The starting design was a 92-residue minibinder that lay against a bacterial ChsH2 C-terminal OB-fold domain-containing protein, mainly through its third and fifth helices.

Target sequence: MAAETIDEVLRAPLVIEYPFRRTTGPVIGAFFTAVREGRLLGIKAADGSVICPPQEYDPVSSEPLTELVPVGDTGEVVTWTWVNEAREGQPFDRPFAWALVRLDGADTPMLHALDVASPDDVSVGQRVRVVWAEERTGLITDFHFAPDTENSEASS

Starting binder sequence: MLSYEELFRRLLEAFEEDDDESILELLSEYEFSSDNDSGDEFMLKLANFLFDVYDTNRELAIAMVRESGPFYDQFYIIFGDLDEDDDDFRFQ

Backbone model:
Amino acid sequence: MAAETIDEVLRAPLVIEYPFRRTTGPVIGAFFTAVREGRLLGIKAADGSVICPPQEYDPVSSEPLTELVPVGDTGEVVTWTWVNEAREGQPFDRPFAWALVRLDGADTPMLHALDVASPDDVSVGQRVRVVWAEERTGLITDFHFAPDTENSEASS
Amino acid sequence: MLSYEELFRRLLEAFEEDDDESILELLSEYEFSSDNDSGDEFMLKLANFLFDVYDTNRELAIAMVRESGPFYDQFYIIFGDLDEDDDDFRFQ
């Protein structure tokens, strides 16, 4: 998969704000543009690791990051917590897991909802996949995680 | 310096007391470490707490995301720019 630069992905005007009111950064904007297109991006840090979700600045040097790279749409659960009752603003109106998932090709985990009906259906190291919404608008709700039944040996 | 467990406990206590200022002060003054294991667990707990806060005090949740230190970029992706104007489709 080919690397993309910030300049190649930017399509919207950059809004420069004081750090606490930042509405759109070039990396975040590129991430959501890719999400609308059904693609996930990470970003390469100075030490060569791939950070996903991508971030605007290197975690060690604090220098701006610019080298966006594609990551896979399958991965593994790093850790998770159970949500017994959905609340307003959450992705499901039913129980689910919040999970940190390390996507293939990424060196850091991504936080998102994992669509499982019971805490017995999720475990550390479990293979998961991205499930895309039918209509995407460039929001985090354009996808969520689900068990990867094609790569899982577990079945009913 | 507080552990992540003590930080979280104090955040919950302040929230129960409707003490928004203490919540933001705790987050803004905390010196986050590079401890991956403790940090991952704390990130999940804080995210779940942010949904609780968002449900009852949206402005506080927005401020908490802005003060979330090393978790800011990931929380921004999840919660979005939760401006008072509500310009984005996020977890609504």

On binder helix 3, Asp40, Met43 and Leu44 covered target strands around Leu100, Phe51 rested against the target's Trp98 and a nearby loop, and Asp52 formed a salt bridge with target Arg87. On helix 5, Gln74 hydrogen-bonded to the backbone of target Leu111, while Ile77 sat among the target's Ile28, Phe31, Phe32, Pro53 and Ile140. All structures here were computed, so every effect on binding is a prediction rather than a measurement.

## Trial 1: D81N

The mutation D81N left predicted affinity about the same. Asp81, on binder helix 5, had only grazed target Arg22. In a shifted pose, the neutral asparagine met the target's Phe32, Leu139 and Ile140 and hydrogen-bonded to the Ile140 backbone. These added contacts brought no evident benefit, and the starting sequence remained the working design.

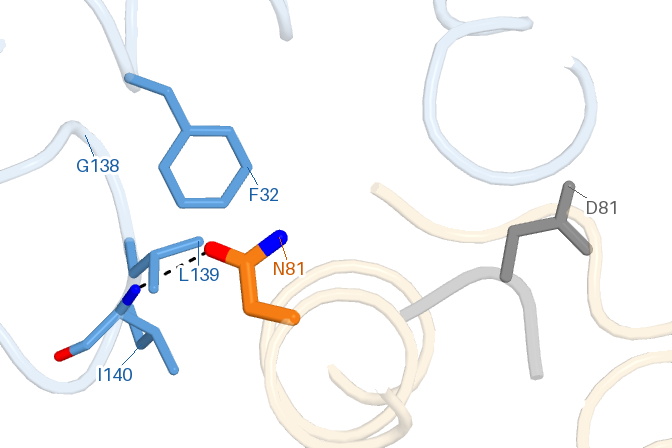
D81N near target Phe32, Gly138, Leu139 and Ile140, with the old side chain in gray overlaid on the new pose, the new one in orange and target residues in blue. Dashes in these pictures mark polar contacts in a single prediction; the text follows the consensus of the predictions, so the two can differ.

## Trial 2: Q74V

With Q74V, predicted affinity fell sharply. The binder's Gln74 had fitted against target Pro53, Met110 and Leu111 while making its backbone hydrogen bond. Valine is shorter and has no amide to supply that bond, a likely reason for the loss, although the variant could not be placed reliably on the target.

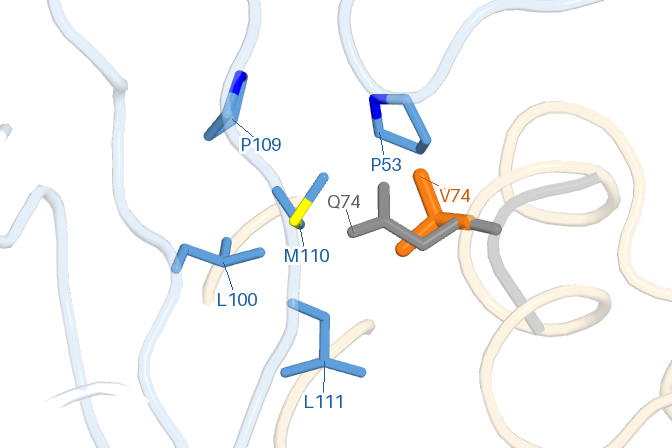
Q74V with target Pro53, Leu100, Pro109, Met110 and Leu111.

## Trial 3: E67V

The E67V variant ranked far lower than the working design. Glu67, on binder helix 4, had made no consistent contact with the target, and the variant's placement was uncertain, so contacts do not explain the result. Valine branches close to the backbone and may have disturbed the helix.

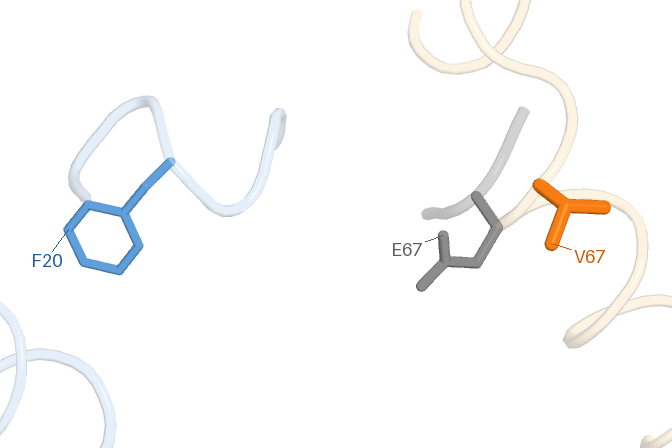
E67V shown with target Phe20.

## Trial 4: A47Y

Predicted affinity decreased with A47Y. Ala47, on binder helix 3, had scarcely reached target Leu111, whereas tyrosine lay against both Trp98 and Leu111. The binder moved, its Leu44 gaining target Thr81 and its Phe75 losing Leu111. The large ring may have been too bulky to fit without displacing its neighbors.

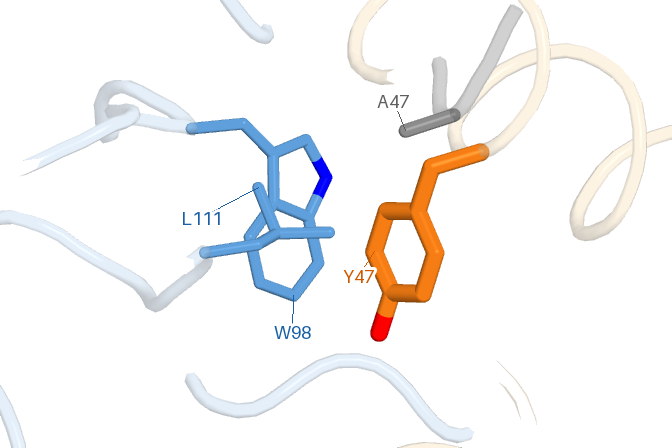
A47Y beside target Trp98 and Leu111.

## Trial 5: Y72L

Y72L was expected to give a weaker binder. On helix 5, leucine made fuller contact with target Arg22 than tyrosine had, but the binder adopted a different pose. The aromatic ring may have helped support the original arrangement.

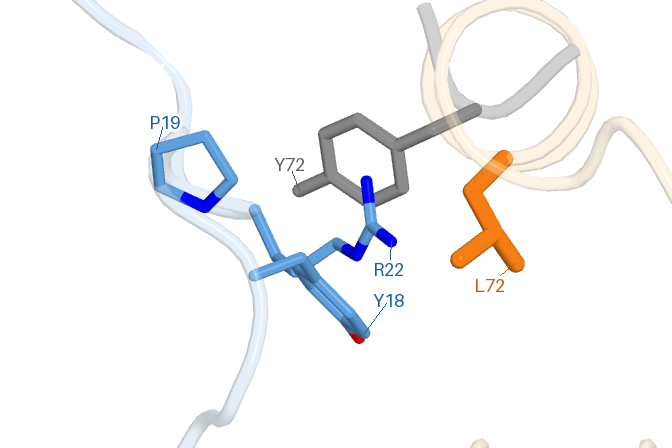
Y72L with target Tyr18, Pro19 and Arg22.

## Trial 6: D73L

A large decrease in predicted affinity followed D73L. Asp73, on binder helix 5, had rested against target Gln55, and the variant had no dependable binding pose. A bulkier, wholly nonpolar side chain was perhaps a poor match for this polar loop residue.

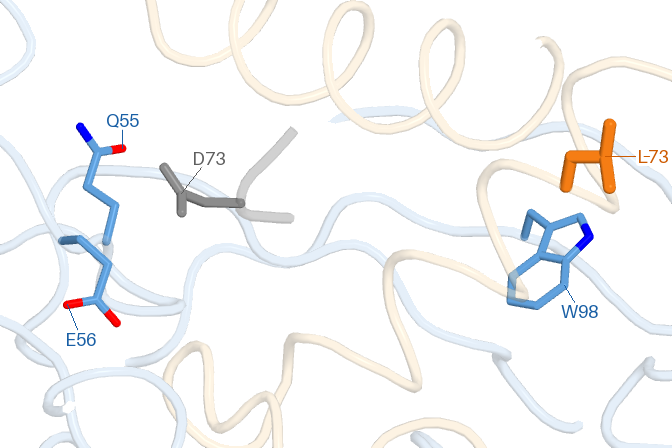
D73L overlaid on the earlier pose, with target Gln55, Glu56 and Trp98.

## Trial 7: D55S

D55S made little difference to the ranking. Serine removed a negative charge from binder helix 3 near target Glu88. As the pose shifted, binder Leu44 reached target Thr81 and binder Asn48 hydrogen-bonded to target Gln90, but Gln74 lost its packing against the target's Met110 and Leu111. Gains and losses may have cancelled, and the mutation was not kept.

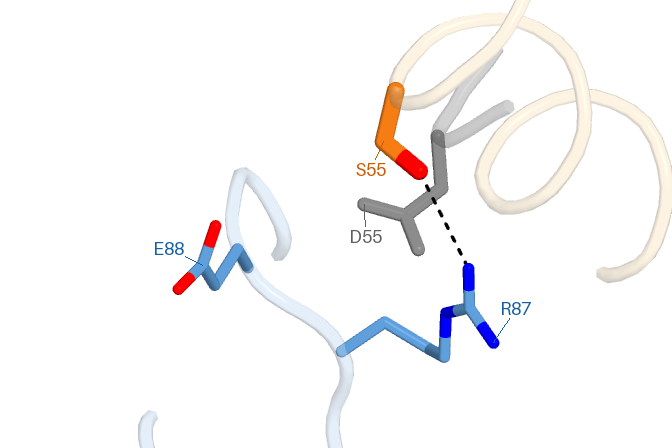
D55S beside target Arg87 and Glu88.

## Trial 8: F89L

Predicted affinity held roughly steady with F89L. Phe89, in a binder loop, had brushed target Leu139, while leucine found no lasting partner. Elsewhere, binder Leu44 gained target Thr81 and binder Tyr76 hydrogen-bonded to target Thr24, without apparent advantage.

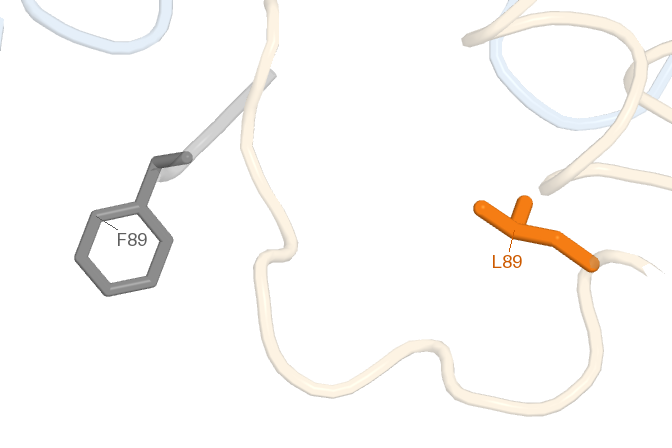
F89L with the old binder overlaid on the new pose and no target residue near enough to draw.

## Trial 9: F89Y

F89Y ranked about level with the working design. Tyrosine kept the ring and added a hydroxyl, but the pose shifted and the faint contact with target Leu139 again disappeared. The two substitutions suggested that this binder position contributed little.

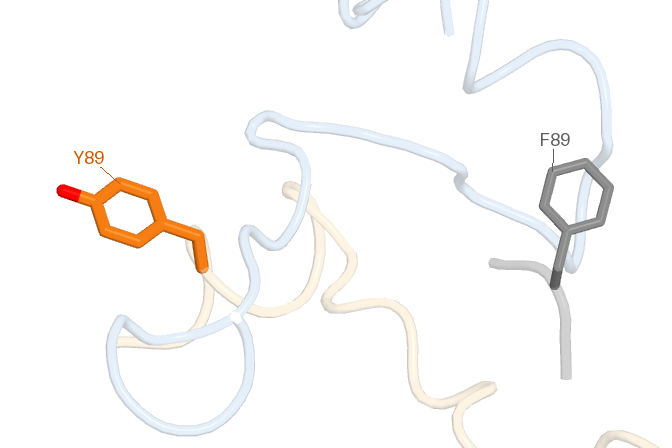
F89Y with the old binder overlaid on the new pose and no target residue in drawing range.

## Trial 10: D88N

D88N produced no clear change in predicted affinity. This binder loop residue exchanged a glancing contact with target Leu139 for one with Arg22, so its charge seemed unimportant to the interface.

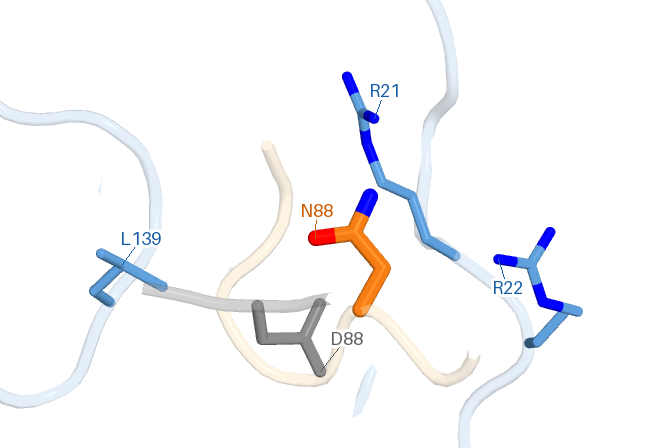
D88N with target Arg21, Arg22 and Leu139.

## Trial 11: Q92N

The Q92N variant was expected to bind about as well as the working design. The binder's last residue had only skimmed target Gly89. In a shifted pose the shorter amide made no persistent contact, but there had probably been little to lose.

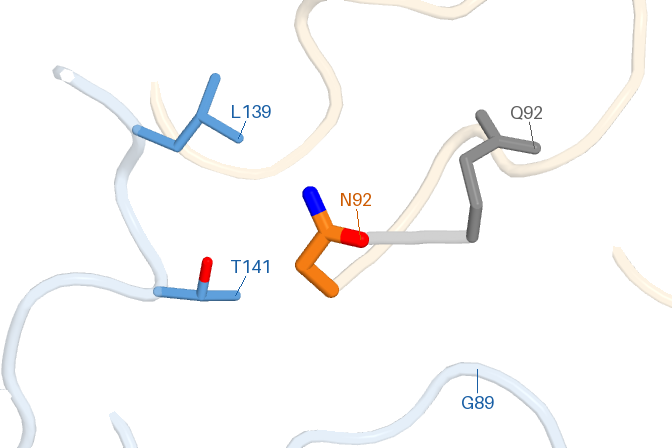
Q92N with target Gly89, Leu139 and Thr141, the old binder overlaid on the new pose.

## Trial 12: R90M

The ranking was essentially unchanged by R90M. The binder's Arg90 had lightly touched target Leu139 and Thr141, and methionine held neither, although a shift brought binder Leu44 against target Thr81. Like the other mutations in this loop, it was not carried forward.

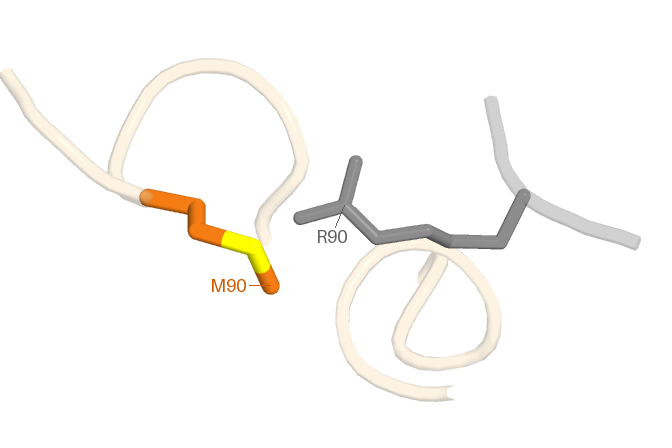
R90M with the old binder overlaid on the new pose and no target residue close enough to show.

## Trial 13: E67A

With E67A, predicted affinity stayed about where it was. Neither residue steadily engaged the target, though the pose shifted and binder Asp85 gained a salt bridge with target Arg21. Since alanine also removed the charge but suits helices, the loss with valine more plausibly reflected its shape. Glu67 was retained.

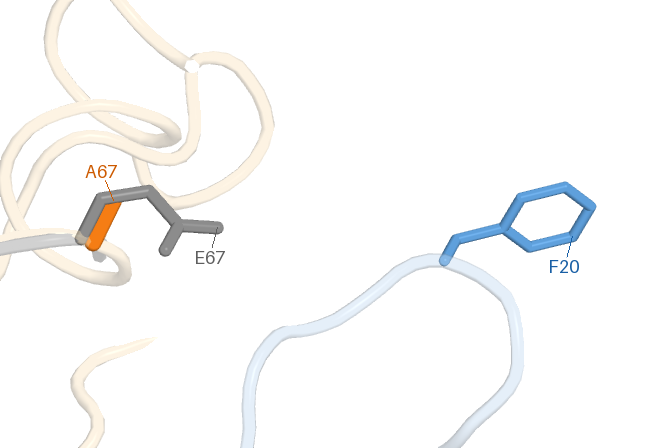
E67A shown with target Phe20.

## Trial 14: A47V

Predicted affinity rose with A47V. Where alanine had hardly reached the target, valine packed against Trp98 and Leu111. In the adjusted pose, binder Met43 gained target Leu111, binder Leu44 traded target Leu100 for Thr81, and binder Ile78 lost Leu111.

Tyrosine had reached the same two target residues but had cost the binder its Phe75 contact. Valine preserved it, suggesting that this hydrophobic space suited a modest increase in size. The A47V variant became the working design.

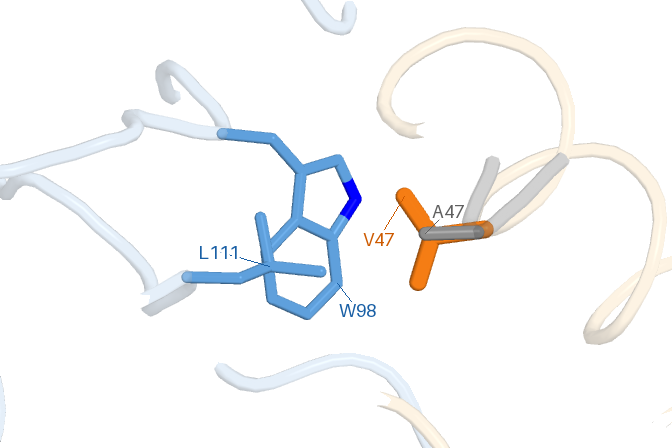
A47V beside target Trp98 and Leu111.

## Trial 15: N48Q

Adding N48Q left the ranking much the same. In the new working design, binder Asn48 already hydrogen-bonded to target Gln90 and Trp98. The longer glutamine kept both bonds and reached target Val83, while a shift returned binder Ile78 to target Leu111. Either amide appeared adequate, and Asn48 stayed.

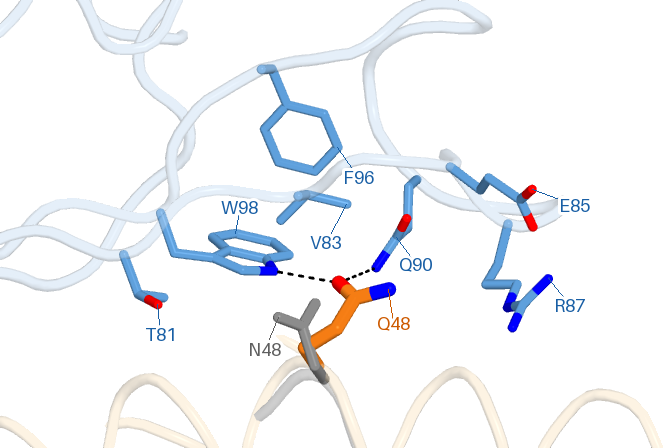
N48Q among target residues including Val83, Gln90 and Trp98.

## Trial 16: D81N

Tried again alongside A47V, D81N had no appreciable effect on predicted affinity. This time the binder's aspartate lay against target Leu139 and Ile140, with a hydrogen bond to the Ile140 backbone. Asparagine lost these contacts, while binder Ile78 regained target Leu111. Neither gaining nor losing the contacts at position 81 seemed to matter much, and the mutation was set aside.

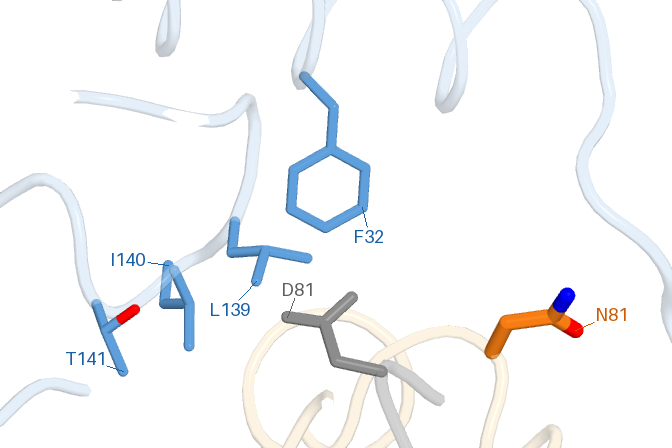
D81N with target Phe32, Leu139, Ile140 and Thr141.

## Trial 17: D73T

D73T increased predicted affinity and was kept. In a shifted pose, the binder's threonine maintained aspartate's contact with target Gln55 and added Pro53. Its methyl group could suit the proline ring, and its hydroxyl the polar surroundings. Leucine had also removed the charge, so threonine's compact, partly polar character is the likelier explanation.

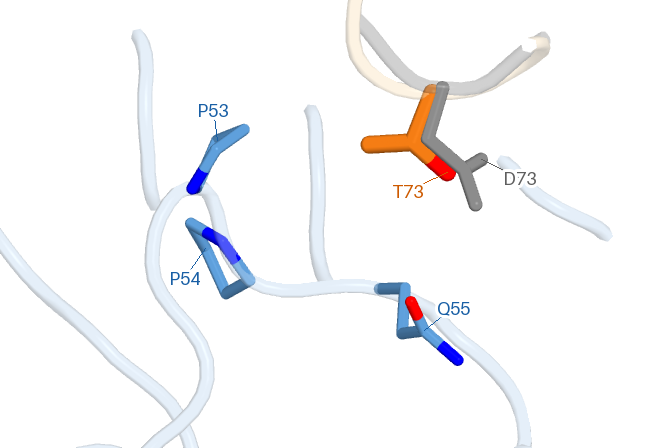
D73T beside target Pro53, Pro54 and Gln55.

## The final design

The best design overall carried A47V/D73T and ranked far higher than the start, with a confidently modelled interface.

Final binder sequence: MLSYEELFRRLLEAFEEDDDESILELLSEYEFSSDNDSGDEFMLKLVNFLFDVYDTNRELAIAMVRESGPFYTQFYIIFGDLDEDDDDFRFQ

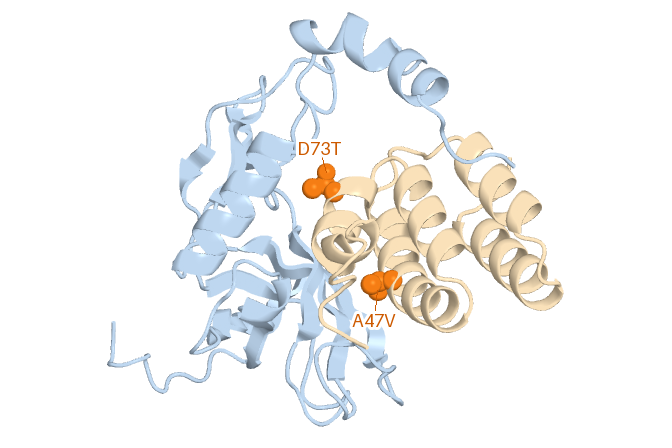
The final complex, with the target in pale blue, the binder in pale orange and the A47V/D73T side chains as orange spheres.

The predictions favored two helices covering the target's hydrophobic surface. On binder helix 3, nonpolar Met43, Leu44, Val47 and Phe51 together covered target Trp98, Leu100 and Leu111, supported by a hydrogen-bonding amide at position 48 and by Asp52 paired with target Arg87. On helix 5, Phe75 and Ile78 met target Leu111, Tyr76 met target Ile28, and Ile77 occupied the patch around target Phe31 and Phe32. Most of these positions were never mutated, so their roles rest on modelled contacts alone.

The clearest predicted preferences were for a compact hydrophobic side chain at binder position 47, a small, partly polar one at 73, and glutamine at 74, which in the final design hydrogen-bonded to the backbones of target Pro109 and Leu111. Mutations in the binder's terminal loop offered little. The predictions argued against a bulky ring at 47, leucine at 72 or 73, and valine at 67 or 74.